# Fitting a minibinder to a Paracandidimonas soli substrate-binding protein

How do you grip a surface that mixes aromatic rings, glycines with no side chain to hold, and scattered charges? That is the problem posed by this site on a substrate-binding family protein from Paracandidimonas soli.

Here is the target, possibly one domain of the protein: MLGEPGKGGALADFAENVLAAGQEARAQAQTAPTVFVGRGADGMETGLAGSIHTEVVDTLGARNVAAAAGRDLLARISMEQLIQWDPDVILTQDPNFFQRLQTERVWKDYRAVRQGRYHLVPTVPFGWMDHPPCVNRLLGMLWGLHVFYPELWPQARYQQAVIRYFDLFYGYTLTPEELSSIDRLQS

And here is our starting binder, 63 residues with two helices facing the site: SLAAKRRQLRRLESLYRLMEADLAYMKGELDAGPDEKLKTYYDGHKRNADALRRFIIALKKSI

Predicted complex (target, then binder):
């Protein structure tokens, strides 16, 4: 019997579609980037193998460089260790670390910084990726699909999905202007 | 199939528990200080979590 699934069914369908999109992107991507997720103002705290703080990176098939250092929820690493890893992409939810990546000369030693592949992960209404562990991880996946695989997930596809998420999960009609202030992506 | 419905139910229940955790987090932030935009997100999230809960109940009855 077809009833009205209502918002409950739509929520479930959306979540499944995002998970499926992540699996499709992993299967279709020719290469996956290496990624470092920096926490704190100095950026030197990170999730190792199996960490929930870097779970979105793993789910999308990108490679968490810090997994090479072991398995732990969080650990501190050194600048010396990070330069040895030299990740393709640097991510952070910390705006102070993001500003340091933009302005401090030492960071120009890193490929990610020279190539402009470092990003502030959105945190409205709260973290999309690193913490807290929550449904916003779906937003983190959408954001990561666009950042890691832009040819498969161009800006328009990404933006439409985020606007749909806010409608479905928060009951809020997000404007493109609001989204631009939230994700700070240059396109 | 019955097995497919039970798998769907487990996934929906997991989603609902994550939405409950979101609500608890946002409630704690709102208790610590007023925030009109966060309140708007909280209220919408609560309505939609309730809708998901009702969908789960209906699915359980269909099994």
């Amino acid at each position: 019997m077809l009833g009205e699934p209502g918002k409950g069914g739509a929520l479930a369908d959306f979540a499944e579609n995002v998970l499926a999109a992540g699996q499709e992107a992993r299967a279709q991507a020719q290469t996956a980037p290496t990624v470092f997720v920096g926490r704190g103002a100095d950026g030197m705290e990170t999730g190792l193998a199996g960490s929930i703080h870097t779970e979105v990176v793993d789910t999308l098939g990108a490679r968490n460089v810090a997994a090479a250092a072991g398995r732990d929820l969080l650990a501190r690493i050194s600048m010396e260790q990070l330069i040895q890893w030299d990740p393709d992409v640097i991510l952070t939810q910390d705006p102070n670390f993001f500003q340091r990546l933009q302005t401090e000369r030492v960071w120009k030693d890193y490929r990610a910084v020279r190539q402009g592949r470092y990003h502030l992960v959105p945190t409205v209404p709260f973290g999309w990726m690193d913490h807290p562990p929550c449904v916003n991880r779906l937003l983190g996946m959408l954001w990561g699909l666009h950042v890691f695989y832009p040819e498969l997930w161009p800006q328009a596809r990404y933006q439409q999905a985020v606007i749909r998420y806010f409608d479905l999960f928060y009951g809020y009609t997000l404007t493109p202007e609001e989204l631009s202030s939230i994700d700070r992506l240059q396109s | 199939s019955l097995a497919a419905k039970r798998r769907q139910l487990r996934r929906l229940e997991s989603l609902y528990r994550l939405m409950e955790a979101d609500l608890a987090y946002m409630k704690g932030e709102l208790d610590a200080g007023p925030d009109e935009k966060l309140k708007t997100y909280y209220d919408g999230h609560k309505r939609n979590a309730d809708a998901l809960r009702r969908f789960i109940i209906a699915l359980k009855k269909s099994i």

All structures and binding effects here are computed, not measured, and may be mistaken. Each step mutates the baseline, meaning the best binder so far, and is compared with it.

## Y to E at position 41

We begin in helix 2, where Y to E at position 41 is predicted to bind far worse. The tyrosine nestles among target V124, P125, F166, Y170 and Y172. Glutamate loses V124 and F166, and binder K37 drops its hydrogen bond to target Y172. A charge is probably a poor substitute for a ring in such nonpolar company. We keep tyrosine.

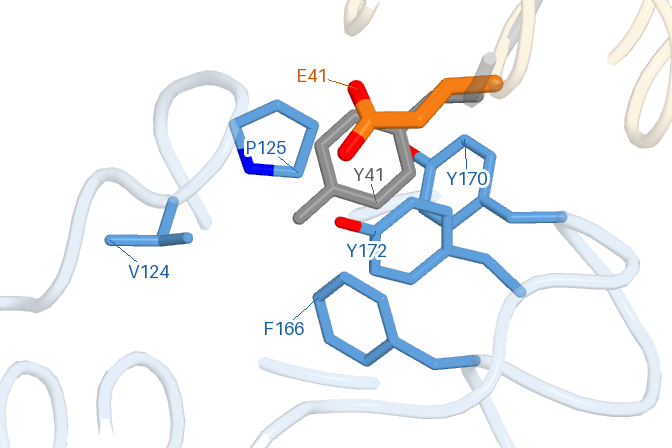
Y to E at position 41, with the old side chain gray, the new one orange, and target V124, P125, F166, Y170 and Y172 blue. Dashes in these pictures mark polar contacts in a single prediction; the text goes by what most predictions agree on, which may be fewer bonds.

## K to F at position 37

With K to F at position 37, computed binding goes down sharply. This helix 2 lysine lies against target Y172, hydrogen-bonds to it and forms a salt bridge with target E178. Phenylalanine can make neither polar interaction and finds no lasting contact, which likely explains the loss. Lysine stays.

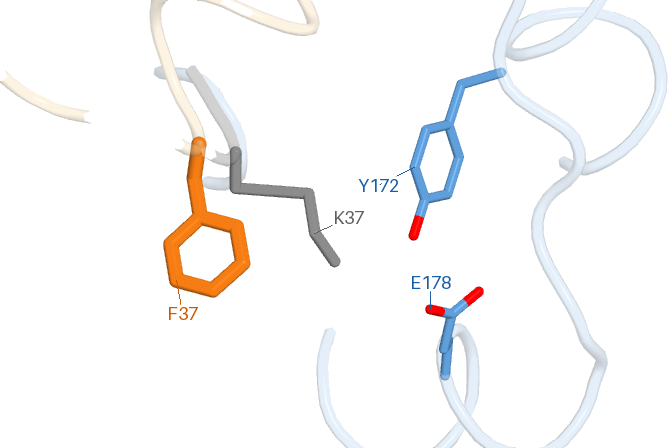
K to F at position 37, beside target Y172 and E178.

## N to D at position 48, A to I at position 51

Together, N to D at position 48 and A to I at position 51 are predicted to diminish binding greatly. Both original residues touch target K7 from helix 2, and the asparagine hydrogen-bonds to the backbone of target L168. The mutant cannot be placed reliably, so its contacts are unknown. Losing a hydrogen-bond donor could matter, as could added bulk. We take neither mutation.

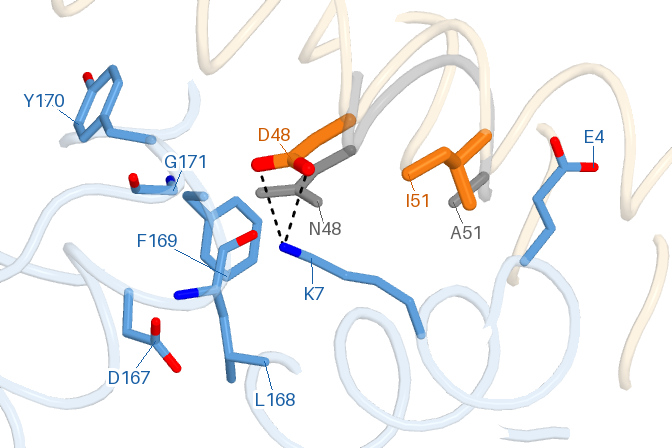
N to D at position 48 and A to I at position 51, near target K7, L168 and F169.

## L to W at position 18, Y to S at position 41

Predicted binding is much weaker with L to W at position 18 plus Y to S at position 41. In helix 1, tryptophan extends the leucine's contact with target V135 to C134 and R137. Serine, however, only grazes target Y170 and Y172. Given the earlier glutamate result, I suspect the missing ring, though this pair cannot clear tryptophan. Both are discarded.

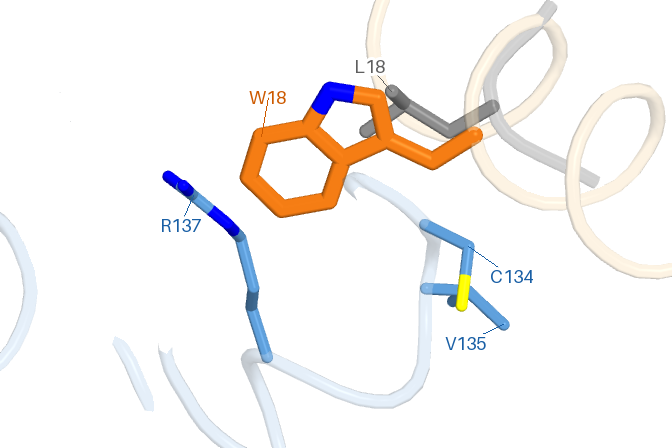
L to W at position 18, with target C134, V135 and R137.

## L to E at position 15, R to M at position 47

Combining L to E at position 15 with R to M at position 47 is predicted to bind far worse. The helix 1 leucine rests on target L11 and F169, whereas glutamate merely brushes target A15. Methionine loses the arginine's faint contact with target G171. Lost hydrophobic packing is a plausible cause, but the mutations are not separated. The baseline stands.

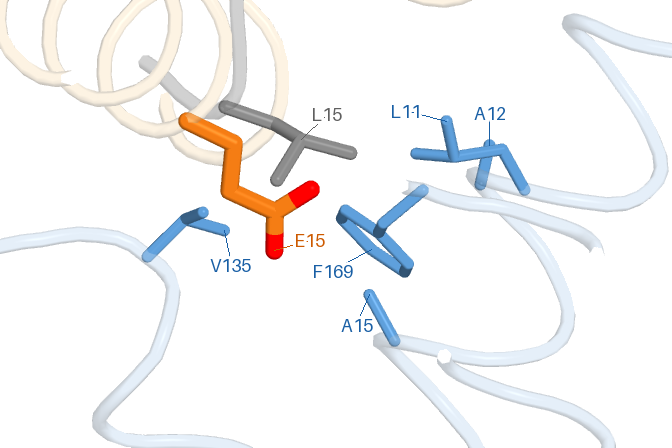
L to E at position 15, with target L11, A15 and F169.

## H to F at position 45

H to F at position 45 is predicted to boost binding. Both rings lie against target F169 and Y170. The histidine's hydrogen bond to the F169 backbone disappears, but its helix 2 neighbor N48 now bonds to that backbone. My reading is that a less polar ring suits this aromatic patch while asparagine covers the polar need. This becomes the baseline.

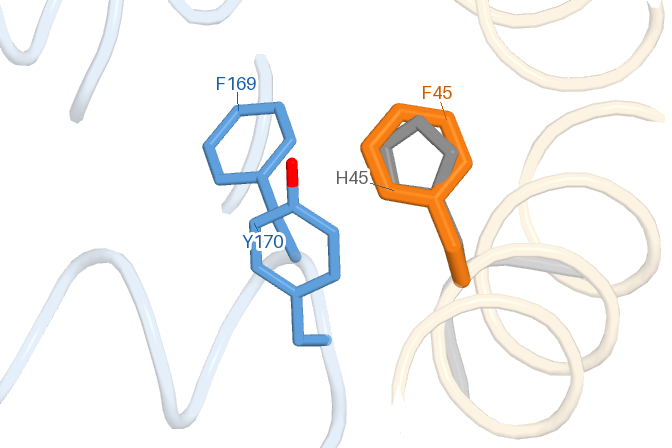
H to F at position 45, against target F169 and Y170.

## T to I at position 40, L to W at position 59

Computed binding hardly moves with T to I at position 40 and L to W at position 59. Isoleucine leans on target Y172 just as threonine does. Near the end of helix 2, leucine has no stable partner and tryptophan only skims target G3. The extra bulk apparently buries little, and we keep the baseline.

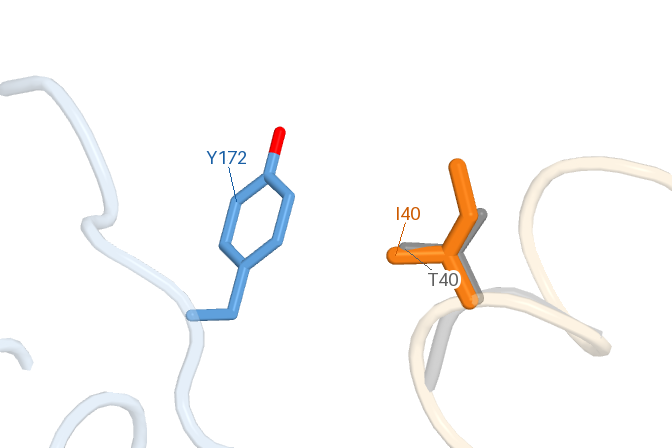
T to I at position 40, next to target Y172.

## L to F at position 38, F to Y at position 45

Take L to F at position 38 with F to Y at position 45, and predicted binding is about the same. The new phenylalanine firms up a marginal contact with target P125, while tyrosine retains target F169 and Y170. Position 45 seems to tolerate a hydroxyl, although opposing effects could cancel. Neither mutation carries forward.

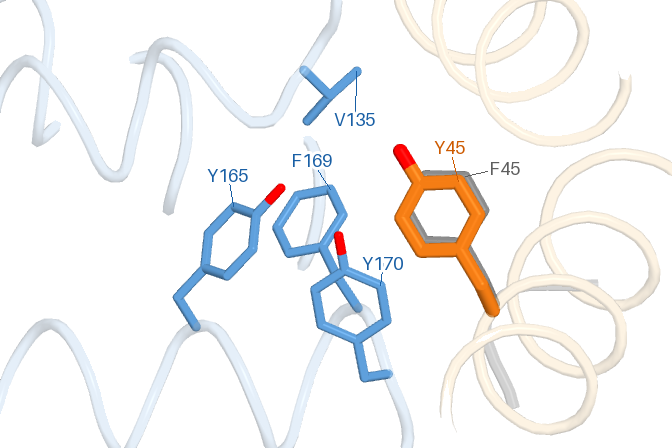
F to Y at position 45, with target V135, Y165, F169 and Y170.

## A to S at position 21

A to S at position 21 leaves computed binding essentially unchanged. This helix 1 alanine makes no regular contact, and serine just reaches target P133, with no hydrogen bond to show for its hydroxyl. Alanine remains.

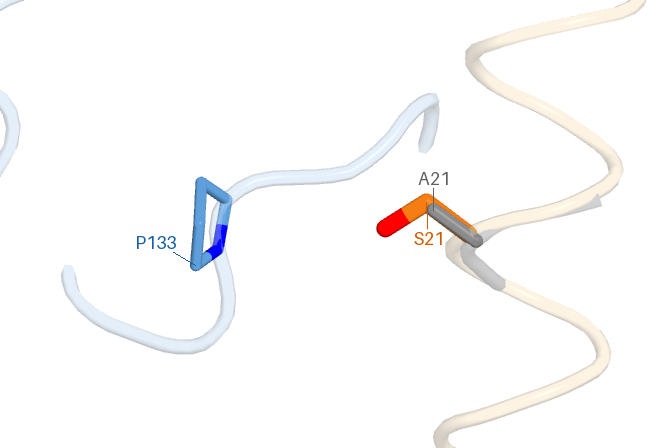
A to S at position 21, near target P133.

## L to E at position 15, F to H at position 55

With L to E at position 15 and F to H at position 55, predicted binding is weaker. The baseline leucine contacts target L11 and A12; glutamate now meets L11 and F169, bringing charge to nonpolar partners. Histidine keeps only a trace of the phenylalanine's packing on target P5 and G8. Glutamate at 15 again looks suspect, but again has company. We drop both.

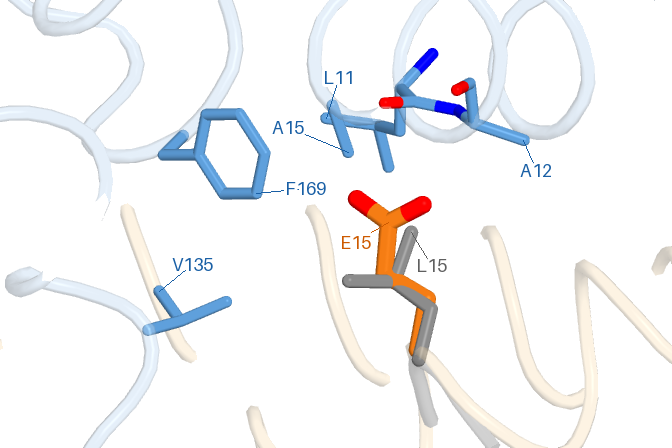
L to E at position 15, with target L11, A12 and F169.

## D to I at position 22

For D to I at position 22, predicted binding holds roughly level. Both residues touch target F126 and C134 from helix 1. Isoleucine loses the aspartate's hydrogen bond to the target V135 backbone but contacts N136, and binder Y25 gains a hydrogen bond to the target P133 backbone. These exchanges may balance out. We retain aspartate.

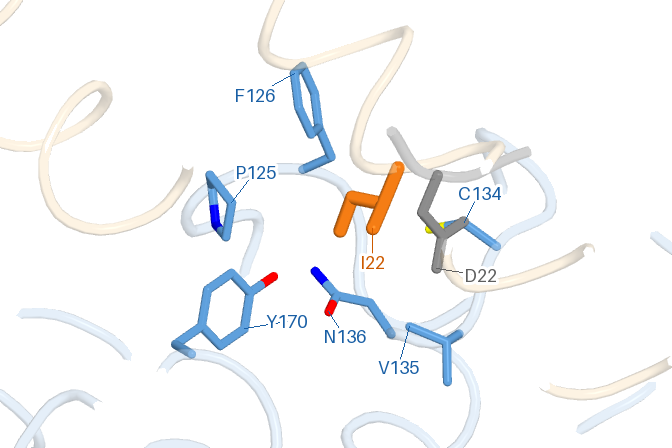
D to I at position 22, among target F126, C134, V135 and N136.

## E to K at position 29, F to D at position 55

Computed binding goes up with E to K at position 29 and F to D at position 55. Lysine lightly touches target P125 and F126, where glutamate has no settled contact. Aspartate trades packing on target P5 and G8 for a hydrogen bond to the G8 backbone. Glycine leaves its backbone accessible, which may suit a short hydrogen-bond acceptor.

Elsewhere, binder D22 gains a hydrogen bond to the target N136 backbone, and binder N48 gains one to target K7. We cannot credit either mutation alone, and both enter the baseline.

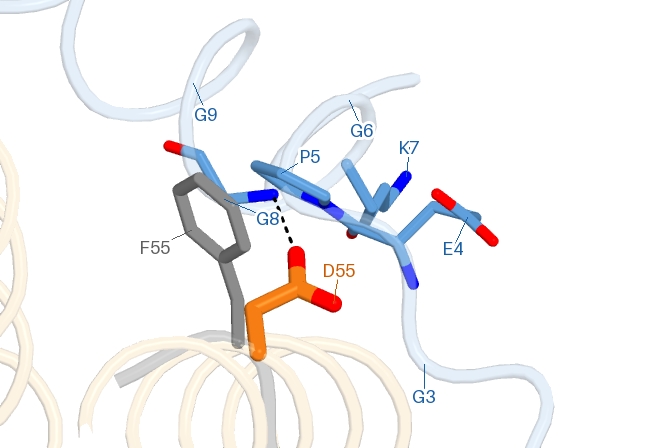
F to D at position 55, beside target P5, K7, G8 and G9.

## R to Y at position 11

R to Y at position 11 is predicted to bind about equally well. The helix 1 arginine forms salt bridges with target D13 and E16; tyrosine instead lies against target A12 and E16. Exposed salt bridges compete with water, so packing may be a fair exchange. Arginine stays.

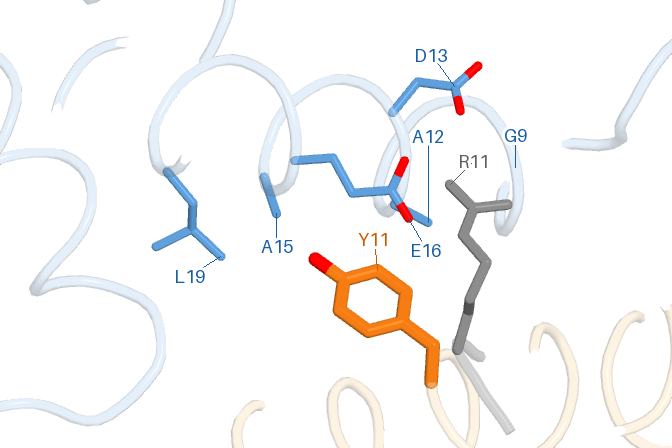
R to Y at position 11, with target A12, D13 and E16.

## N to H at position 48

Predicted binding changes little with N to H at position 48. Histidine gives up the hydrogen bonds to target K7 and the F169 backbone, but keeps the one to the L168 backbone and packs against that residue. Unlike the aspartate tried earlier, it can still donate a hydrogen bond, which may matter. We keep asparagine.

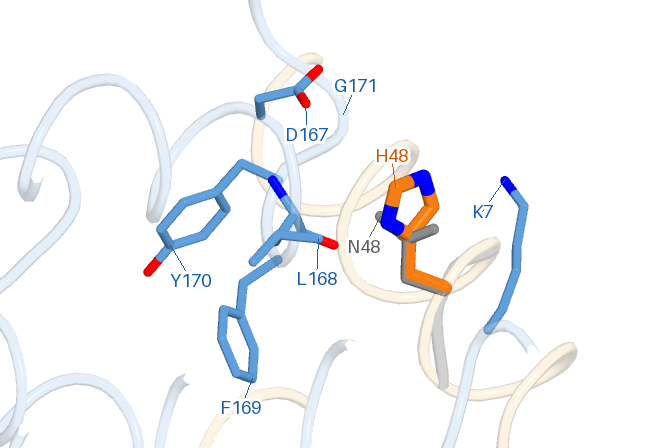
N to H at position 48, with target K7, L168 and F169.

## D to E at position 50

D to E at position 50 makes no appreciable difference to computed binding. Neither acid holds a contact with the target from this spot in helix 2, and the charge is conserved. The baseline stays.

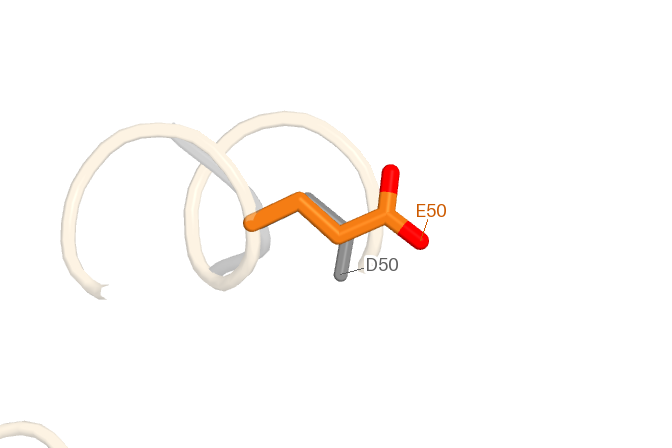
D to E at position 50, with no target residue near enough to draw.

## What this target asks of a binder

The best design carries H to F at position 45, E to K at position 29 and F to D at position 55. It is predicted to bind far better than the start, with a confidently modelled interface.

Here is its sequence: SLAAKRRQLRRLESLYRLMEADLAYMKGKLDAGPDEKLKTYYDGFKRNADALRRDIIALKKSI

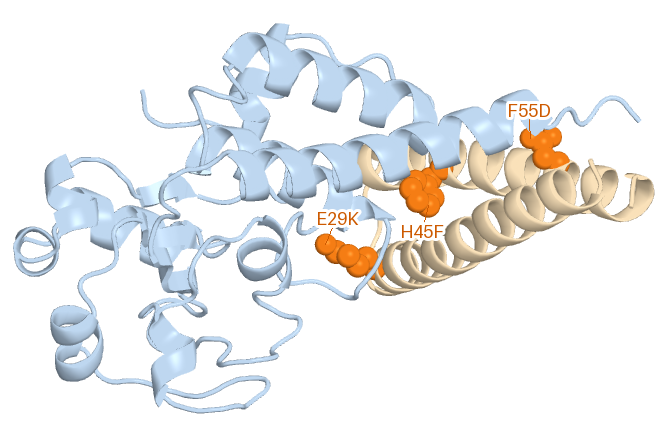
The final complex, with the target pale blue, the binder pale orange and the side chains changed from the start as orange spheres.

The predictions favor an aromatic core on helix 2: binder Y41 among the target's V124, P125, F166, Y170 and Y172, and F45, or possibly tyrosine, against target F169 and Y170. Beside it they favor binder K37, positively charged and reaching target Y172 and E178.

Around that core, the preferences are more tentative: a hydrophobic residue at 15 for target L11, a hydrogen-bond donor at 48 for the target L168 backbone, and aspartate at 55 for the target G8 backbone, tested only alongside binder K29. Positions 11 and 22 each accept a quite different side chain, and conservative swaps at 21 and 50 do little.

Above all, the predictions argue against replacing the ring at 41 with a small or charged side chain, or trading the lysine at 37 for a nonpolar ring. They also discourage glutamate at 15, and aspartate at 48 paired with isoleucine at 51.